# Substitutions in an antibody against a cyclic nucleotide-binding domain protein

The binder covers a surface of strands and loops, bordered by helices, where acidic side chains lie among lysines, arginines and small hydrophobic patches. This surface belongs to a cyclic nucleotide-binding domain-containing protein from unclassified Chloroflexota. All structures and binding effects described here are inferred by computation, not observed.

Target sequence: MARDERVERLRKVNLFSACTEKQLEFIATRVEDLDFKAGKVLCEQGRSGGEFFIVLSGEAEVQRDGKVVDTIGEGDHFGEIALLDNGPRTATVTAKTPMRCLVLAPRQFQDVLHQNAEIAVHMLHDVTRRLRAATTPPKD

The binder is an antibody Fv with a heavy chain (HC) and a light chain (LC), each numbered sequentially. Residues without a chain label belong to the target.

Starting design: VH: QVQLQESGPGLVKPSQTLSLTCSFSGFSLDDYGYAVGWIRQPSGKGLEWLAHIKQFGYTRYNPSLKSRLTISKDTSKNQVSLKITSVTAADTAVYFCARLIYGRKNFDSWGQGTLVTVSS VL: DIQMTQSTSSLSASVGDRVTITCRASQSVSSLLNWYQQKPGKAVKLLIYWTSNLQSGVPSRFSGSGSGTDYTLTISSLQQEDFATYFCQQGYSLALTFGQGTKLEIK

Initially, HC Lys54, HC Arg60 and HC Lys105 form salt bridges with Asp76, Glu59 and Asp70, respectively. Each trial modifies the best design so far, called the template.

## Trial 1: LC serine 30 to threonine

After this substitution, the binder is predicted to hold the target more loosely than the template does. LC Ser30, in CDR-L1, rests against Val68. Threonine's extra methyl group may crowd that contact, but the variant has no reliable pose to confirm this.

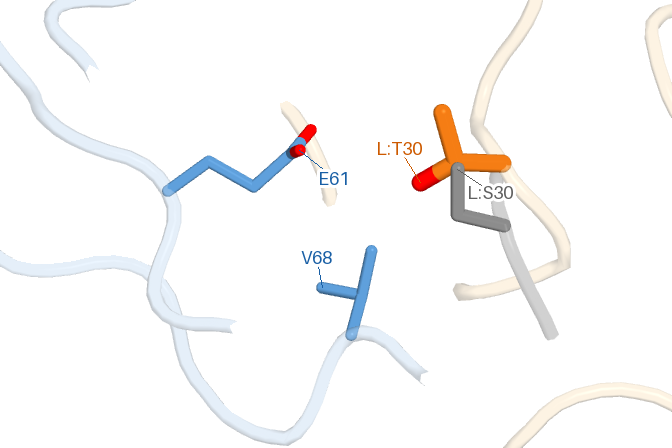
LC serine 30 to threonine, with the old side chain gray, the new one orange, and target Glu61 and Val68 blue. These views use one predicted model apiece and draw its polar contacts as dashes; the text goes by what most predictions agree on, which may be fewer bonds.

## Trial 2: HC arginine 104 to glutamine, LC glycine 91 to isoleucine

According to the prediction, this pair makes the binder far worse at holding the target. Neither original residue, in CDR-H3 and CDR-L3 respectively, makes a steady contact, and the variant cannot be placed confidently. The contacts leave the loss unexplained.

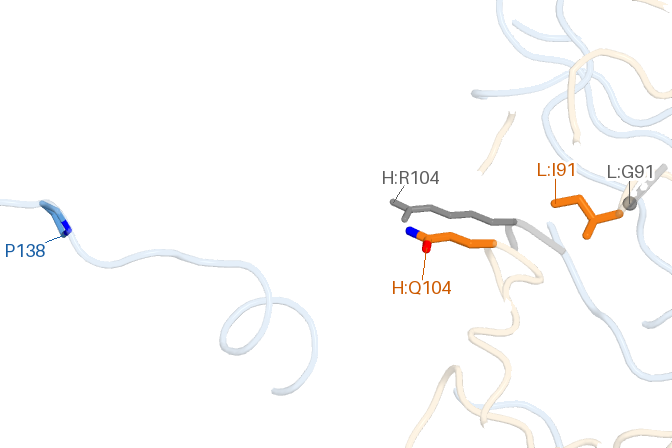
HC arginine 104 to glutamine and LC glycine 91 to isoleucine, with target Pro138.

## Trial 3: LC tyrosine 92 to glutamate

Given glutamate here, the binder is predicted to bind worse. LC Tyr92, in CDR-L3, hydrogen-bonds to Glu61 and lies against it and Lys96, while its backbone bonds to Thr71 and Lys96. The new pose is uncertain, but repulsion between glutamate and Glu61 is a plausible cause.

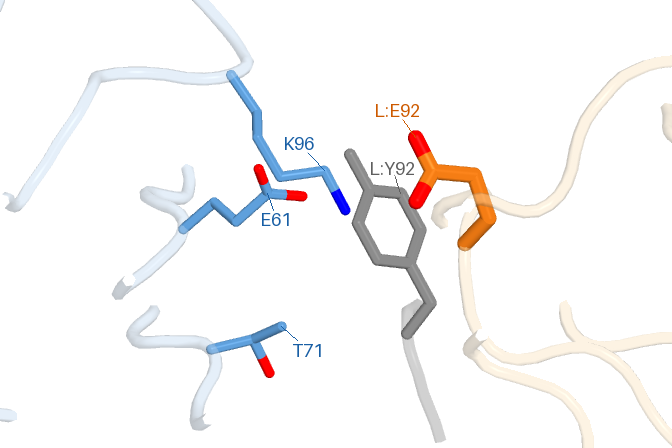
LC tyrosine 92 to glutamate, with target Glu61, Thr71 and Lys96.

## Trial 4: HC glycine 33 to arginine

With this substitution, the binder is expected to bind more strongly. The CDR-H1 glycine has no lasting contact, whereas arginine reaches Ala133 on a target helix. Added packing from the long side chain may explain the gain. HC Arg33 enters the template.

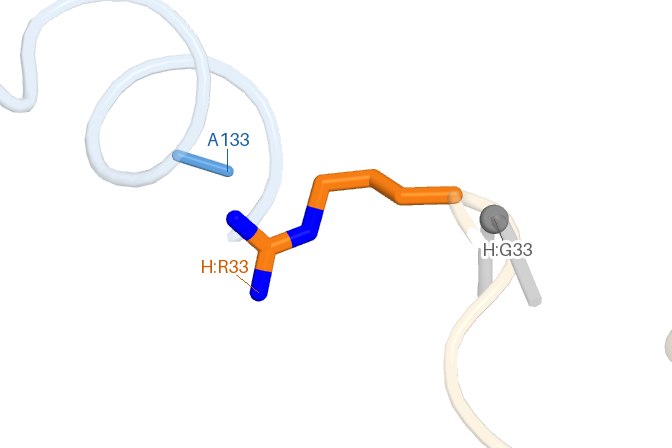
HC glycine 33 to arginine, with target Ala133.

## Trial 5: HC glycine 103 to arginine

The computed consequence of this substitution is that binding worsens. The CDR-H3 glycine only grazes Val69 and Asp70. Arginine forms a salt bridge with Asp70 but approaches the positive Arg130. The pose shifts, and Asp76 loses both its bridge to HC Lys54 and its packing with HC Tyr102. These costs apparently outweigh the new bridge.

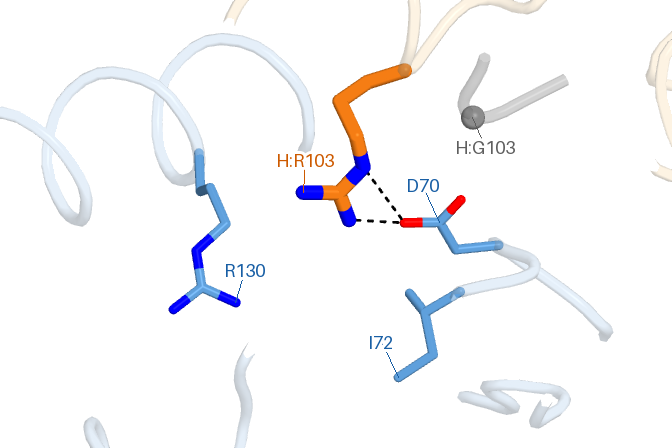
HC glycine 103 to arginine, with target Asp70, Ile72 and Arg130.

## Trial 6: LC serine 30 to alanine, LC tyrosine 92 to phenylalanine

This variant is modelled as a far worse binder than the template. Each substitution removes a hydroxyl, one beside Val68 and the other at the residue that hydrogen-bonds to Glu61. No dependable pose emerges, and their separate effects are unknown.

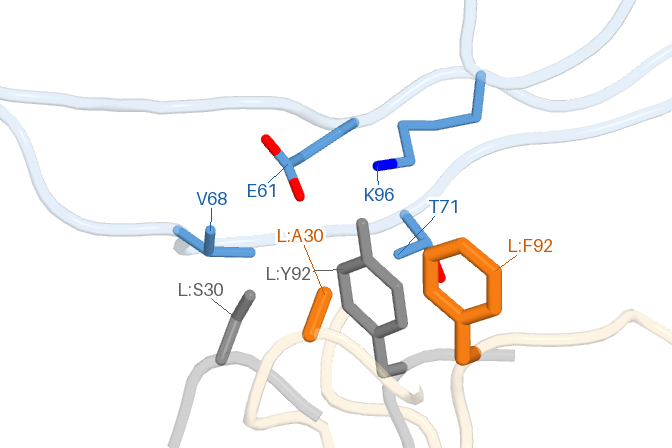
LC serine 30 to alanine and LC tyrosine 92 to phenylalanine, with target Glu61, Val68, Thr71 and Lys96.

## Trial 7: HC arginine 104 to valine, LC glycine 91 to glutamine

After these substitutions, the predicted hold is much looser than the template's. In the template, HC Arg104 brushes Pro138 and LC Gly91 brushes Thr71. Replacing either could disturb its loop's shape, although the variant's placement is too uncertain to tell.

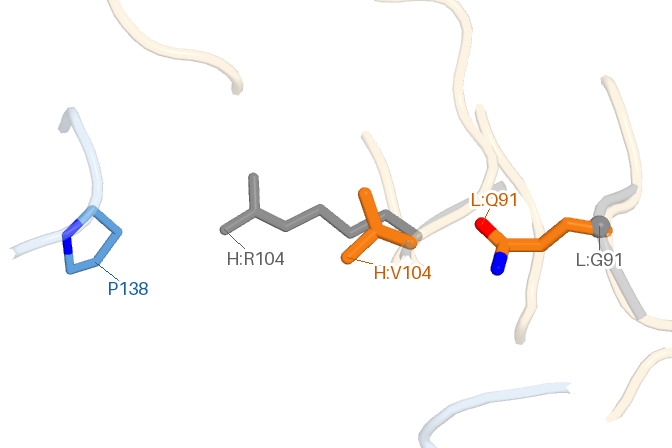
HC arginine 104 to valine and LC glycine 91 to glutamine, laid onto the template's pose, with target Pro138.

## Trial 8: HC lysine 54 to arginine

The prediction is that arginine makes the binder better at holding the target. This CDR-H2 position keeps its salt bridge with Asp76 and adds a hydrogen bond to the Glu74 backbone. The broad guanidinium group probably helps by offering donors in several directions. HC Arg54 is carried forward.

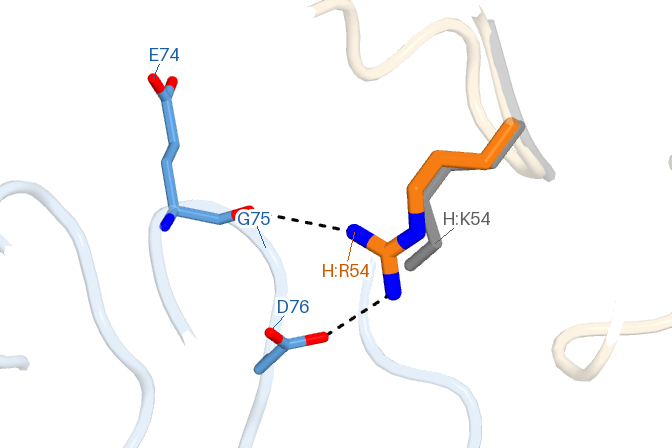
HC lysine 54 to arginine, with target Glu74, Gly75 and Asp76.

## Trial 9: HC tyrosine 32 to leucine

If given leucine here, the binder is expected to bind much worse. HC Tyr32, in CDR-H1, lies against Asn14 and Arg130. Leucine retains only the Asn14 contact, and HC Gln55 loses its hydrogen bond to that residue. The branched side chain may unsettle the local fit.

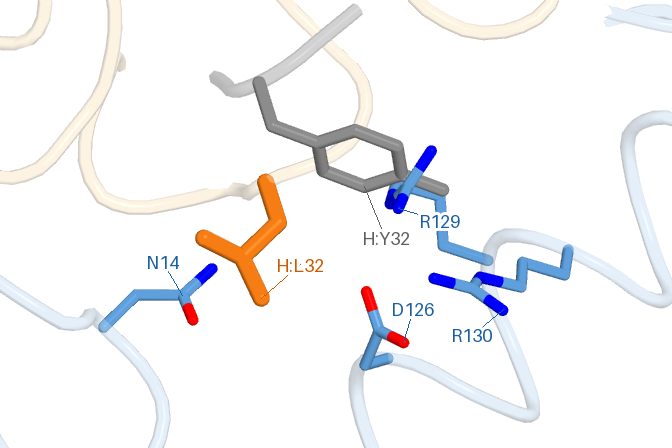
HC tyrosine 32 to leucine, with target Asn14, Asp126, Arg129 and Arg130.

## Trial 10: HC isoleucine 101 to leucine

Edited this way, the binder is expected to bind about as strongly. Neither isomer makes persistent target contact from this CDR-H3 position. HC Tyr32 loses its packing against Asn14 without evident cost. The template keeps isoleucine.

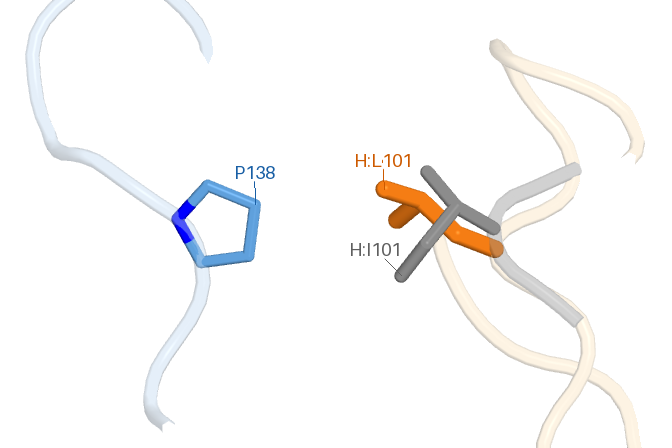
HC isoleucine 101 to leucine, with target Pro138.

## Trial 11: HC asparagine 106 to tyrosine

For this substitution, the predicted consequence is weaker binding. The CDR-H3 asparagine has no stable target contact, and tyrosine merely skims Pro138. HC Tyr32 again loses its Asn14 packing, but that was tolerated in trial 10, so the contacts offer no clear explanation.

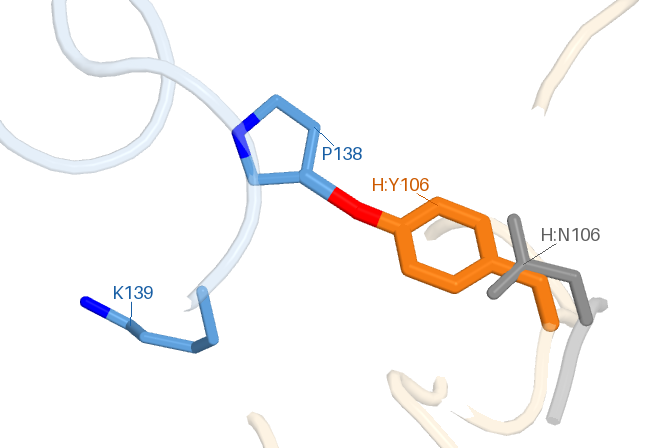
HC asparagine 106 to tyrosine, with target Pro138 and Lys139.

## Trial 12: HC arginine 60 to glycine, LC tyrosine 92 to tryptophan

This variant is computed to be a much poorer binder than the template. Glycine removes the CDR-H2 salt bridge to Glu59. Tryptophan keeps hydrogen bonds with Glu61 and Lys96 but loses the backbone bond to Thr71 and packing against Glu61 and Val68. Either substitution, or both, could be responsible.

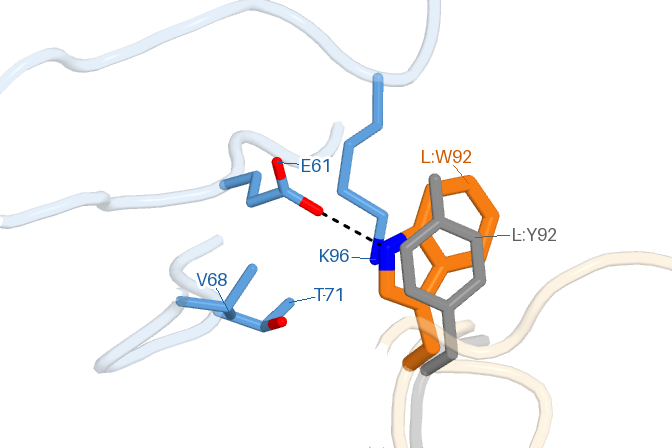
LC tyrosine 92 to tryptophan, with target Glu61, Val68, Thr71 and Lys96.

## Trial 13: LC glycine 91 to glutamine, LC tyrosine 92 to glutamine

After both substitutions, the modelled grip is far looser than the template's. LC Gln91 lightly touches Val69, Asp70 and Thr71, while LC Gln92 keeps only the backbone bonds. HC Arg60 abandons Glu59 for Asp76 and the Glu74 backbone, and HC Arg54 moves its hydrogen bond from the Glu74 backbone to that of Gly75. The rearranged network appears to be a poor exchange.

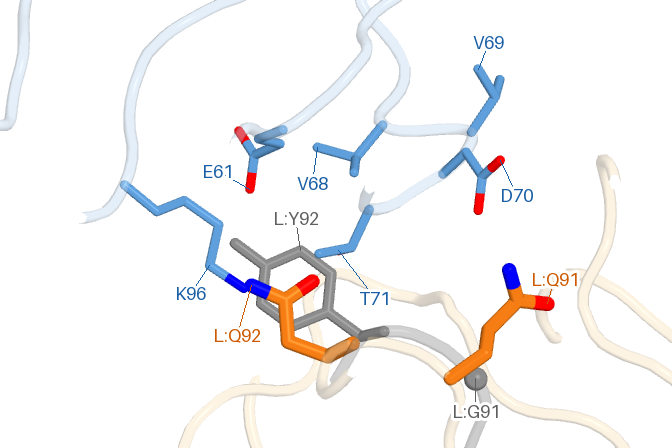
LC glycine 91 and LC tyrosine 92 to glutamine, with target Glu61, Val68 through Thr71, and Lys96.

## Trial 14: HC asparagine 106 to arginine, LC tyrosine 92 to serine

According to the prediction, this pair improves the binder's hold. LC Ser92 gives up tyrosine's packing and Glu61 bond, but preserves the backbone bonds and adds a hydrogen bond to Lys96. HC Arg106, like asparagine, has no steady target partner.

Elsewhere, HC Arg104 gains hydrogen bonds with Val69 and Asp70, and LC Leu32 settles against Asp70, although HC Arg54 loses its Glu74 bond. Closer engagement of the strand may explain the gain, which cannot be assigned to either substitution alone. Both enter the template.

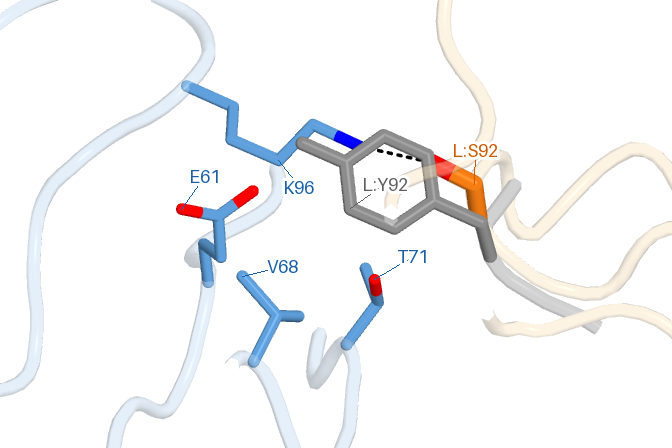
LC tyrosine 92 to serine, with target Glu61, Val68, Thr71 and Lys96.

## Trial 15: HC arginine 54 to tyrosine

Given tyrosine here, the binder is predicted to bind far worse. A neutral ring cannot replace arginine's salt bridge to Asp76. Lost charge pairing is a reasonable inference, though no trustworthy pose is available.

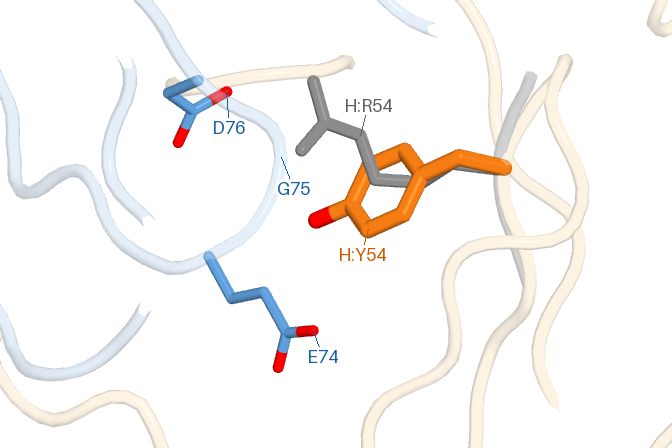
HC arginine 54 to tyrosine, laid onto the template's pose, with target Glu74, Gly75 and Asp76.

## Trial 16: HC tyrosine 32 to glycine

With glycine here, the binder is predicted to bind about as strongly. In this template, HC Tyr32 only brushes Asn14 and Arg130, so losing those contacts may cost little. The contrast with leucine could reflect side-chain shape or the changed template. Tyrosine stays.

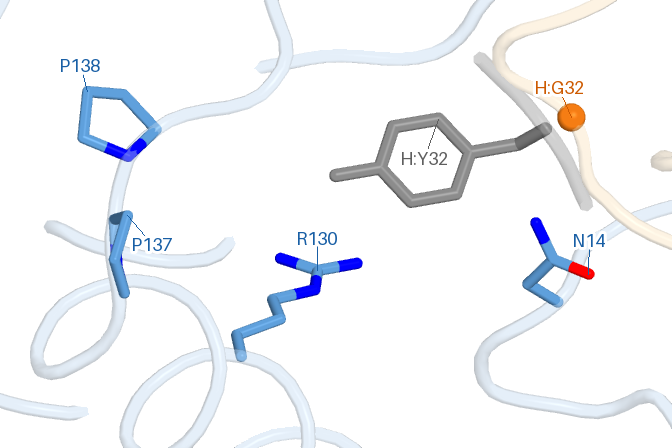
HC tyrosine 32 to glycine, with target Asn14, Arg130, Pro137 and Pro138.

## HC Arg33, HC Arg54, HC Arg106 and LC Ser92 together

The best design is the variant from trial 14. It carries these four substitutions and is predicted to bind far better than the starting design, with a confidently modelled interface.

Final design: VH: QVQLQESGPGLVKPSQTLSLTCSFSGFSLDDYRYAVGWIRQPSGKGLEWLAHIRQFGYTRYNPSLKSRLTISKDTSKNQVSLKITSVTAADTAVYFCARLIYGRKRFDSWGQGTLVTVSS VL: DIQMTQSTSSLSASVGDRVTITCRASQSVSSLLNWYQQKPGKAVKLLIYWTSNLQSGVPSRFSGSGSGTDYTLTISSLQQEDFATYFCQQGSSLALTFGQGTKLEIK

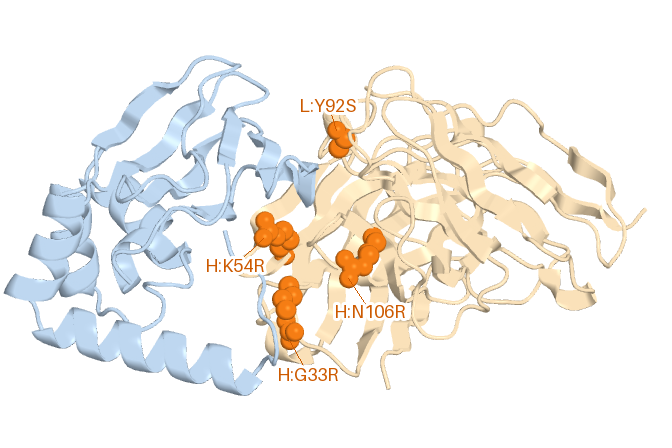
The final complex, with the target pale blue, the binder pale orange, and side chains that differ from the start as orange spheres.

The predictions favor positive side chains aligned with the target's acids: HC Arg54 with Asp76, HC Arg60 with Glu59, and HC Lys105 with Asp70. Around them, aromatic HC Phe56 and HC Tyr58 cover Lys12, while polar HC Gln55 and HC Tyr102 hydrogen-bond to Asn14 and Asp76, respectively. Arginine is also preferred over glycine at HC position 33.

Along the strand from Val68 to Ile72, the favored design supplies hydrophobic packing from LC Leu32, LC Trp50 and LC Leu94, a small serine at LC position 30, and hydrogen bonds from HC Arg104 and LC Ser92. That last serine is supported only in combination with HC Arg106.

The predictions disfavor an acid at LC position 92, threonine at LC position 30, arginine at HC position 103, leucine at HC position 32, and tyrosine at HC positions 54 or 106. They also suggest keeping LC Gly91, HC Arg60 and HC Arg104, although that evidence comes only from paired substitutions.